# Mutating an antibody Fv against a Cedecea neteri ANR family regulator

The target, an ANR family transcriptional regulator from Cedecea neteri: MAKIVEHAARNNFGQYAVGAGRAEREGQWLKAALLWRNAHASARDGACREWAEIRIAFCEKAKSRGWRGSHECQGV

The starting antibody Fv: VH: QVQLQQPGAELVKPGASVKLSCKASGYTFTSHFMHWVKQRPGRGLEWIGRIDPKSGNTKYNEKFKSKATLTVDKPSSTAYMQLSSLTSEDSAVYYCAREESWVPTSMAYWGQGTTVTVSS VL: QAVVTQESALTTSPGETVTLTCRSSTGDVAYLSGDNWVQEKPDHLFTGLIGGNNSRVPGVPARFSGSLIGNKAALTITGAQTEDEAIYFCALLIGLVWVFGGGTKLTVL

Here is the predicted structure of the unmutated complex.
């Protein structure tokens, strides 16, 4: 029972993080930042929370600089 | 049964430093972020920062970056906040507050606060 | 320099529903996604009520609920009790820094 509950909590972070990643790839930087903020609020461990913080900052910088999504620049 | 024990008062001189303690019990100390909050009469609450006791990683309110240093001592389950170069502006009640595991980022459980008085 | 604004005081009666609000000077709270509601009772007794995604902290009475109303965060007490007389602070996560409002003094009766 406790193991099942822990996986459910991580799934909430994971769902937001997956959606945020998709939004980043599409260059939808505001949408991505909002999804990372939801992931941040769902994070139960420090590594996940710090990663969300890093991604929020990245998305805000990318928006201010007008960057395109990564799938528009396929490859390295 | 979560308990955060703080000393009731500290009387300090201007220019000195003080190290405030927050002794945790009733839970696994390294599993929950600890926040620190300042309360001055008539000024409400100000968030100082938080620390991840597992890694020692900190995040500070920019206003407090040069004033406060957050640390932990894992063996004693104690969080610390050092306040440096004290002035009358630092006279306040200082709280530690632990997050709730099922409601991340919540400041759910609070210590009773330490009243710091900076007087010449 | 973000400012978080709350009503300074509200009066209600036992059994009534009362809603406290929390607004950010930087914009719509829906885009901040992080709030905290804490209760202060006499002698600096602080208790967290709501956090994260408007979730109630375990053990907090069900009459307390968090929500978004318009562009503000809201704490609703459905069926206020005399013991709910307290000061209520909200905090909003702005720029990854928690910013507290000035607090609302709730008087019951």
């Amino acid at each position: 029972m406790a193991k099942i509950v822990e996986h459910a909590a991580r799934n909430n972070f994971g769902q937001y993080a997956v959606g945020a990643g998709r939004a980043e790839r599409e260059g939808q930087w505001l949408k991505a930042a909002l999804l990372w903020r939801n992931a941040h609020a769902s994070a139960r461990d420090g590594a996940c929370r710090e990663w969300a913080e890093i991604r929020i900052a990245f998305c805000e910088k990318a928006k201010s600089r007008g960057w395109r999504g990564s799938h528009e620049c396929q490859g390295v | 049964q979560v308990q955060l024990q703080q000393p009731g008062a500290e009387l300090v001189k201007p220019g000195a430093s003080v190290k405030l303690s927050c002794k945790a019990s009733g839970y696994t100390f390294t599993s929950h972020f600890m926040h620190w909050v300042k309360q001055r009469p008539g000024r409400g609450l100000e968030w100082i920062g938080r620390i991840d006791p597992k890694s020692g990683n900190t995040k500070y309110n920019e206003k407090f970056k040069s004033k406060a240093t957050l640390t932990v001592d894992k063996p004693s389950s104690t969080a610390y906040m050092q306040l440096s170069s004290l002035t009358s502006e630092d006279s306040a009640v200082y709280y530690c507050a632990r997050e709730e595991s099922w409601v991340p980022t919540s400041m759910a459980y609070w210590g009773q606060g330490t009243t710091v008085t900076v007087s010449s | 320099q973000a400012v978080v604004t709350q009503e300074s005081a509200l009066t209600t009666s036992p059994g009534e529903t009362v809603t406290l609000t929390c607004r950010s000077s930087t914009g719509d709270v829906a885009y901040l996604s992080g709030d905290n509601w804490v209760q202060e009772k006499p002698d600096h007794l602080f208790t967290g009520l709501i956090g994260g995604n408007n979730s109630r902290v375990p053990g907090v009475p069900a009459r307390f609920s968090g929500s978004l109303i318009g562009n503000k965060a809201a704490l609703t007490i459905t069926g206020a009790q005399t013991e709910d007389e307290a000061i209520y602070f909200c905090a909003l996560l702005i720029g990854l820094v928690w910013v507290f409002g000035g607090g609302t003094k709730l008087t019951v009766l």

The site is mostly helical and rich in charged residues. At the start, VH lies against the target's A43, R44, G46, R49, E50 and E53, while VL meets its L34, R37, E53 and I56. Numbering runs sequentially along each chain, and antibody residues are marked VH or VL.

All structures and outcomes here are computed, and none has been checked by experiment. Each candidate is made from, and compared with, the baseline, the best design so far.

## VH F33W, D52Y and T105D

The first candidate changes VH F to W at position 33, D to Y at 52 and T to D at 105, and is expected to be a much weaker binder. In the baseline, VH F33 rests on target G46 and R49, VH D52 sits near the like-charged target E50, and VH T105 grazes target H40 and R49. The candidate has no reliable pose, so no single mutation can be blamed. None is kept.

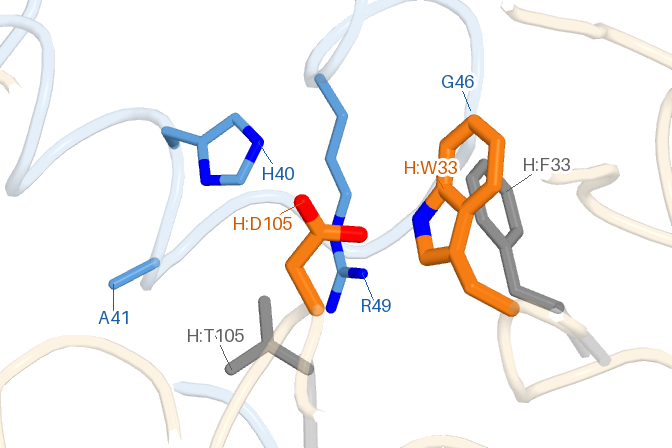
VH F33W and T105D with target H40, A41, G46 and R49; old side chains are gray, new ones orange and target residues blue. Dashes in these pictures mark polar contacts in a single prediction; a bond that most other predictions lack is treated as absent in the text.

## VL L93S

Changing L to S at position 93, in CDR-L3, is expected to give a weaker binder. The leucine only brushes target R37 and H40, yet with serine the model cannot place the antibody with confidence. Its bulk may support the loop, and leucine stays.

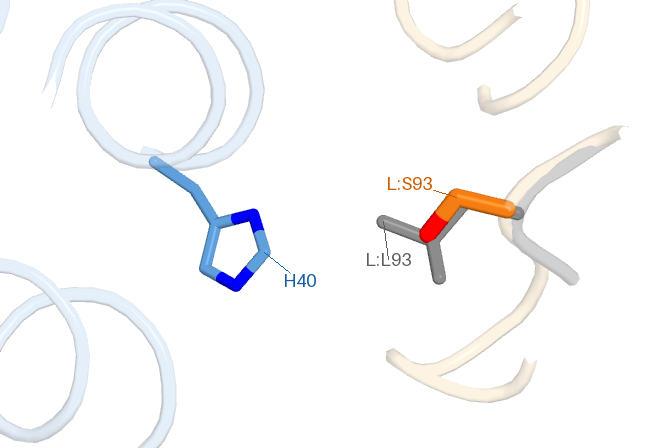
VL L93S near target H40, with the variant laid onto the earlier design's pose.

## VH E99Q

With E to Q at position 99, in CDR-H3, the expectation is a weaker binder. The glutamate forms a salt bridge with target R49. Glutamine is similar in size but neutral, and no dependable pose emerges, which suggests that the charge matters. The baseline stands.

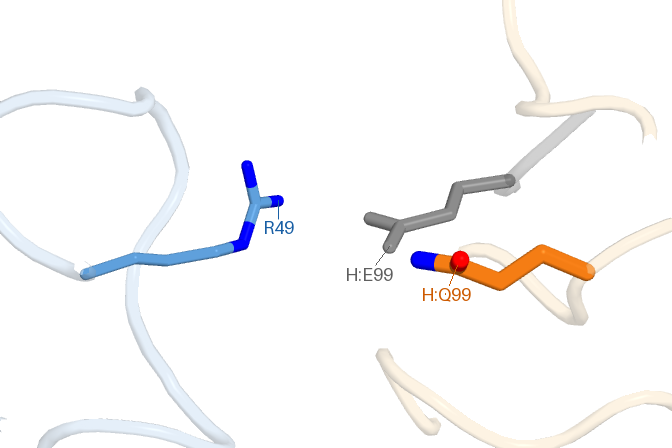
VH E99Q beside target R49.

## VH F33W and T105N, VL G34E

This candidate combines VH F to W at position 33, VH T to N at 105 and VL G to E at 34, and is expected to be a stronger binder. The larger ring of VH W33 still covers target G46 and R49 and now reaches E50 and E53. Where threonine made glancing contact, VH N105 hydrogen bonds to target R49 and to both the side chain and backbone of H40. VL E34 hydrogen bonds to that histidine too and lies against target A41, where glycine had no lasting contact. VH P104 also gains contact with target R44.

A broader ring and new polar partners plausibly suit this surface, though their shares cannot be separated. All three mutations enter the baseline.

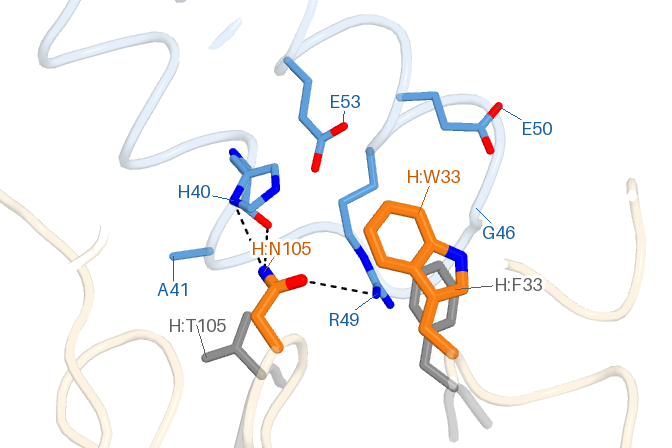
VH F33W and T105N with target H40, A41, G46, R49, E50 and E53.

## VH D52H, VL A30G and G95S

Mutating VH D to H at position 52, VL A to G at 30 and VL G to S at 95 is expected to yield a far weaker binder. Histidine removes the like charge near target E50, but only skims target G46. VL G30 loses alanine's faint contacts, and VL S95 grazes target R37 as glycine did. Meanwhile, VH W33 loses target E53 and VH N105 loses a hydrogen bond to target H40. Those losses may explain the drop, and the set is discarded.

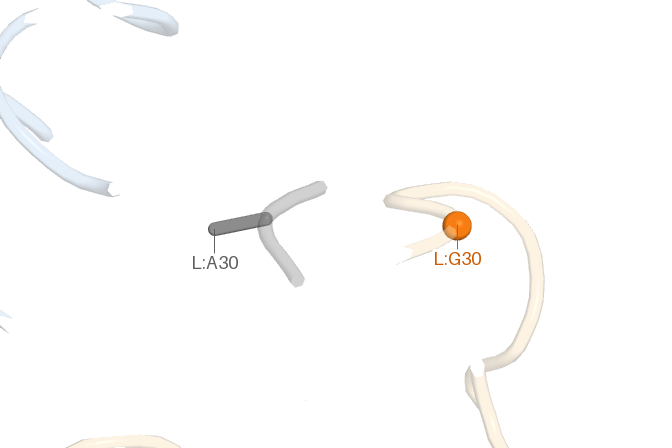
VL A30G, with the old binder laid onto the new pose and no target residue close enough to draw.

## VH D52N, VL S55N and V97T

A stronger binder is expected from VH D to N at position 52, VL S to N at 55 and VL V to T at 97. Asparagine keeps the shape of VH D52 but drops its charge, turning a likely repulsion into a hydrogen bond with target E50. Neither VL position makes steady contact, before or after. Backbone hydrogen bonds also appear from VH S101 to target R44 and from VL G95 to target R37.

VH N52 offers the most direct explanation, but it is not tested alone. The three mutations are carried forward.

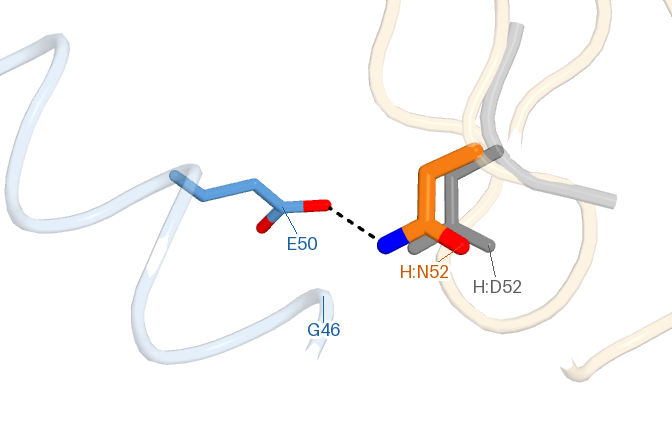
VH D52N with target G46 and E50.

## VH N52D, VL E34Y and N53Y

Here VH changes N to D at position 52, and VL changes E to Y at 34 and N to Y at 53; the result is expected to be a much weaker binder. The mutations replace the hydrogen bonding partners of target E50 and H40, along with an asparagine resting on target A41. No trustworthy pose results. Renewed repulsion and crowding by the tyrosines are both possible, and the baseline is unchanged.

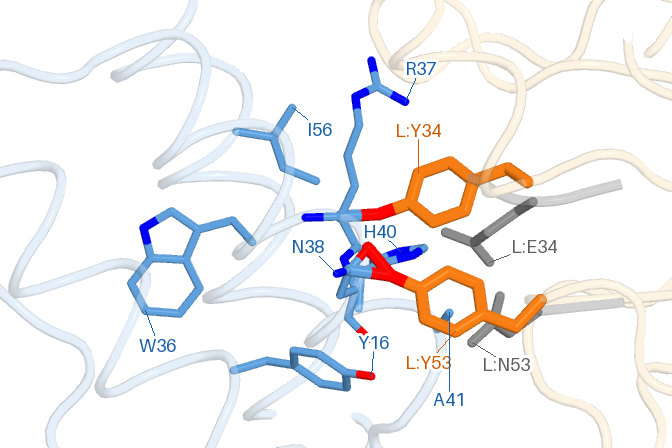
VL E34Y and N53Y with target residues including R37, N38, H40 and A41.

## VH W102D

W to D at position 102, in CDR-H3, leaves predicted binding about the same. Tryptophan lies against target A2, V5, E6 and R44. Aspartate trades that packing for a salt bridge with R44, while the VH S101 backbone bond to this arginine disappears. Gains and losses seem to cancel, so tryptophan remains.

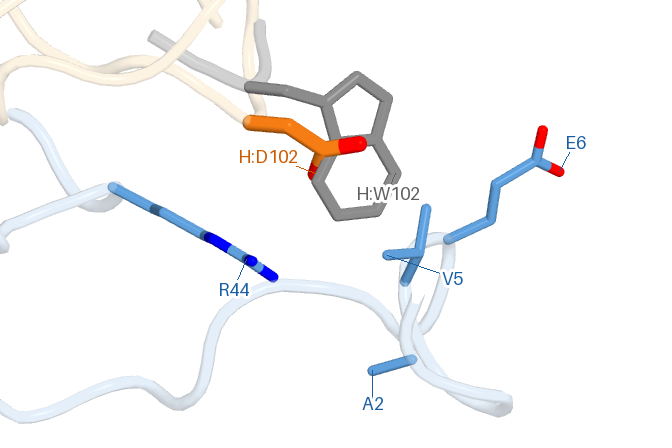
VH W102D with target A2, V5, E6 and R44.

## VH N52T

Replacing N with T at position 52, in CDR-H2, is expected to make a weaker binder. Threonine still hydrogen bonds to target E50, and VH N57 gains a bond to it too. However, VH S101 loses its bond to target R44, and VH W102 loses target E6. Bonding to E50 is apparently not enough, and the branched side chain may shift the fit. Asparagine is retained.

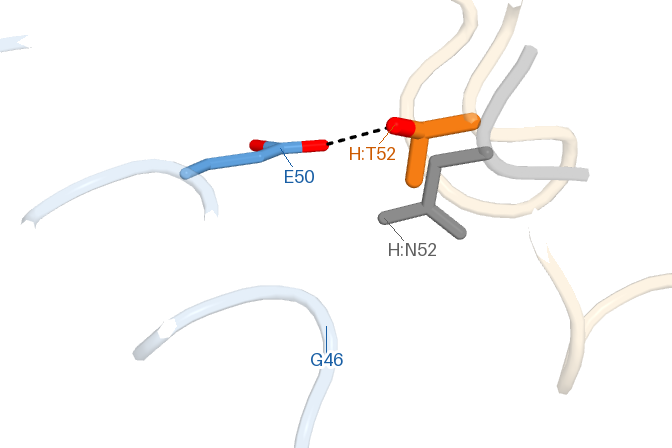
VH N52T with target G46 and E50.

## VL Y31F

Predicted binding hardly changes with Y to F at position 31, in CDR-L1. Tyrosine touches target L30, A33, R37 and E60, whereas phenylalanine keeps only A33, and VH W102 loses target E6. The hydroxyl and these contacts appear to contribute little. The baseline keeps tyrosine.

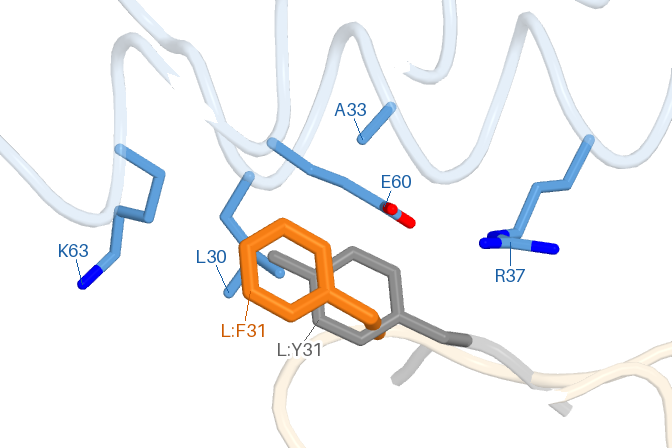
VL Y31F with target L30, A33, R37, E60 and K63.

## VH W33Q and N52T, VL S33Q

Together, VH W to Q at position 33, VH N to T at 52 and VL S to Q at 33 are expected to produce a far weaker binder. VH Q33 hydrogen bonds to target R49 but gives up the ring's coverage of G46, E50 and E53. VH T52 again bonds to target E50, while VL Q33 loses serine's contact with target R37. The drop exceeds that for threonine alone, implicating one or both glutamines. All three are dropped.

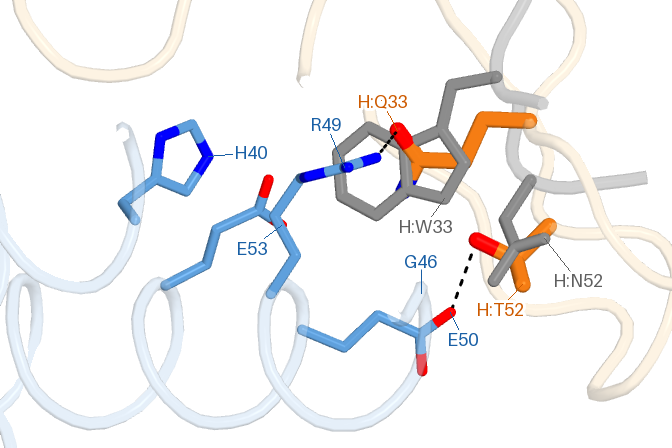
VH W33Q and N52T with target H40, G46, R49, E50 and E53.

## VL D35Q

The candidate with D to Q at position 35 is expected to be a stronger binder. Neither residue makes steady contact with the target, so the effect looks indirect. VH P104 gains target A41 and S42, and VH N105 gains packing against target H40, while VL N53 leaves A41. Removing a negative charge beside VL E34 may let the loops settle differently. This becomes the baseline.

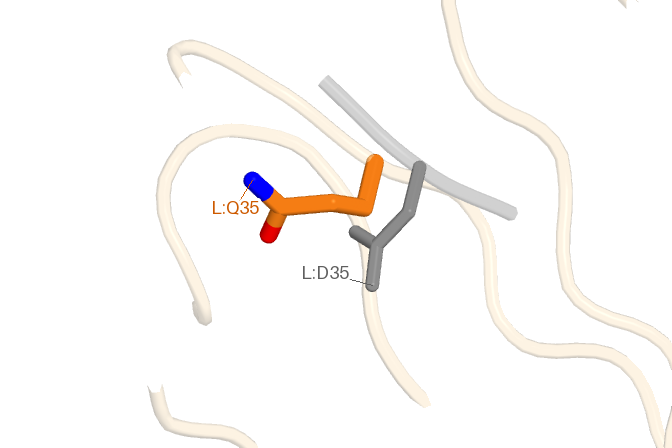
VL D35Q, with no target residue near enough to draw.

## VH N57T, VL D28W and N55S

VH N to T at position 57, with VL D to W at 28 and N to S at 55, is expected to give a weaker binder. VH T57 adds a hydrogen bond to asparagine's contact with target E50. VL W28 just reaches target L30, and VL position 55 still has no steady contact. These contacts do not explain the decline, and the mutations are set aside.

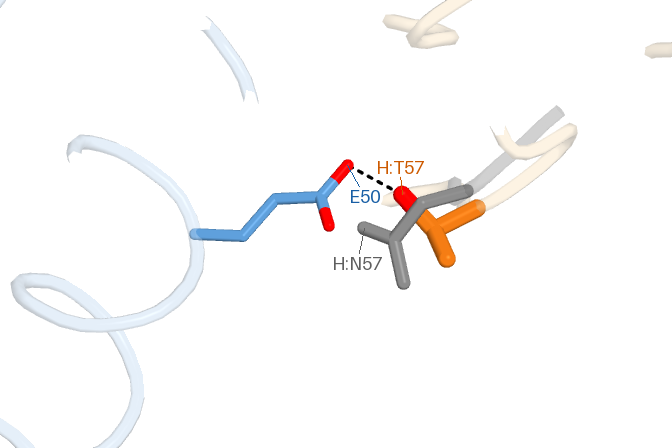
VH N57T beside target E50.

## VL L93S on the current baseline

L to S at position 93 is again expected to make a weaker binder. Both residues hydrogen bond through the backbone to target R37. With serine, though, the backbone bonds from VL G95 to target R37 and from VH S101 to target R44 vanish. This fits a supporting role for leucine, which stays.

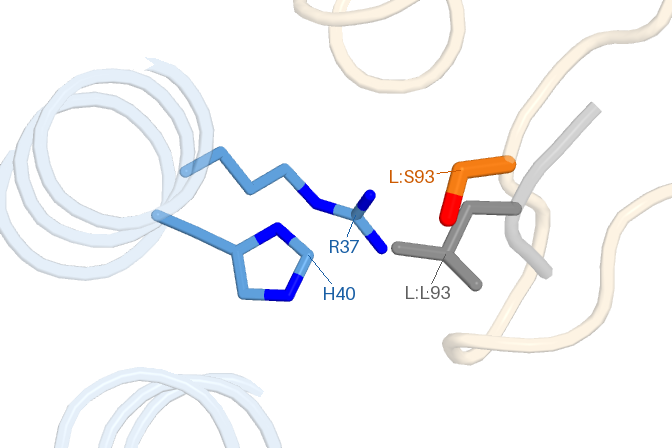
VL L93S with target R37 and H40.

## VH W102D on the current baseline

Repeating W to D at position 102 has little effect on predicted binding. Packing on target R44 gives way to a salt bridge, and the VH S101 bond is lost as before. The baseline holds.

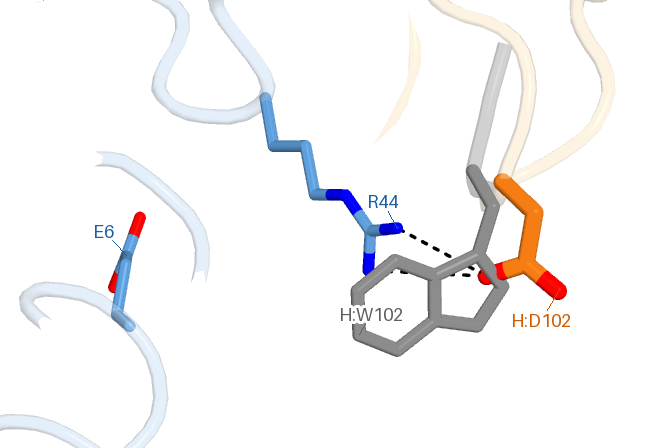
VH W102D with target E6 and R44.

## What this target wants from a binder

The best design carries VH F33W, D52N and T105N with VL G34E, D35Q, S55N and V97T. It has a confidently modelled interface and is expected to be a much stronger binder than the starting Fv.

Its sequence: VH: QVQLQQPGAELVKPGASVKLSCKASGYTFTSHWMHWVKQRPGRGLEWIGRINPKSGNTKYNEKFKSKATLTVDKPSSTAYMQLSSLTSEDSAVYYCAREESWVPNSMAYWGQGTTVTVSS VL: QAVVTQESALTTSPGETVTLTCRSSTGDVAYLSEQNWVQEKPDHLFTGLIGGNNNRVPGVPARFSGSLIGNKAALTITGAQTEDEAIYFCALLIGLTWVFGGGTKLTVL

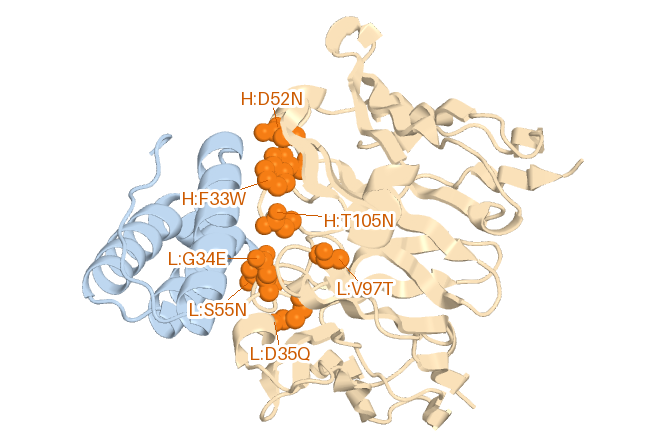
The final complex, with the target pale blue, the binder pale orange and side chains that differ from the start as orange spheres.

Around target R49, E50 and E53, the predictions favor a broad aromatic ring at VH 33, a negative charge at VH 99 and a neutral asparagine at VH 52, with VH R50 pairing with E53. At target H40, they favor hydrogen bonding side chains, VH N105 and VL E34. Support for VH W33, VH N105 and VL E34 comes only from combined mutations.

VH P104 covers target A41 to R44, and VL L96 rests on target E53 and I56. Leucine at VL 93 and glutamine at VL 35 are preferred, probably for how they position the loops. VH 102 accepts tryptophan or aspartate, and VL 31 tyrosine or phenylalanine.

The predictions argue against neutralizing VH E99, shrinking VL L93 to serine or placing threonine at VH 52 and, less directly, against an acid or a ring at VH 52. They also caution against judging a mutation by one new bond, since contacts elsewhere can be lost in exchange.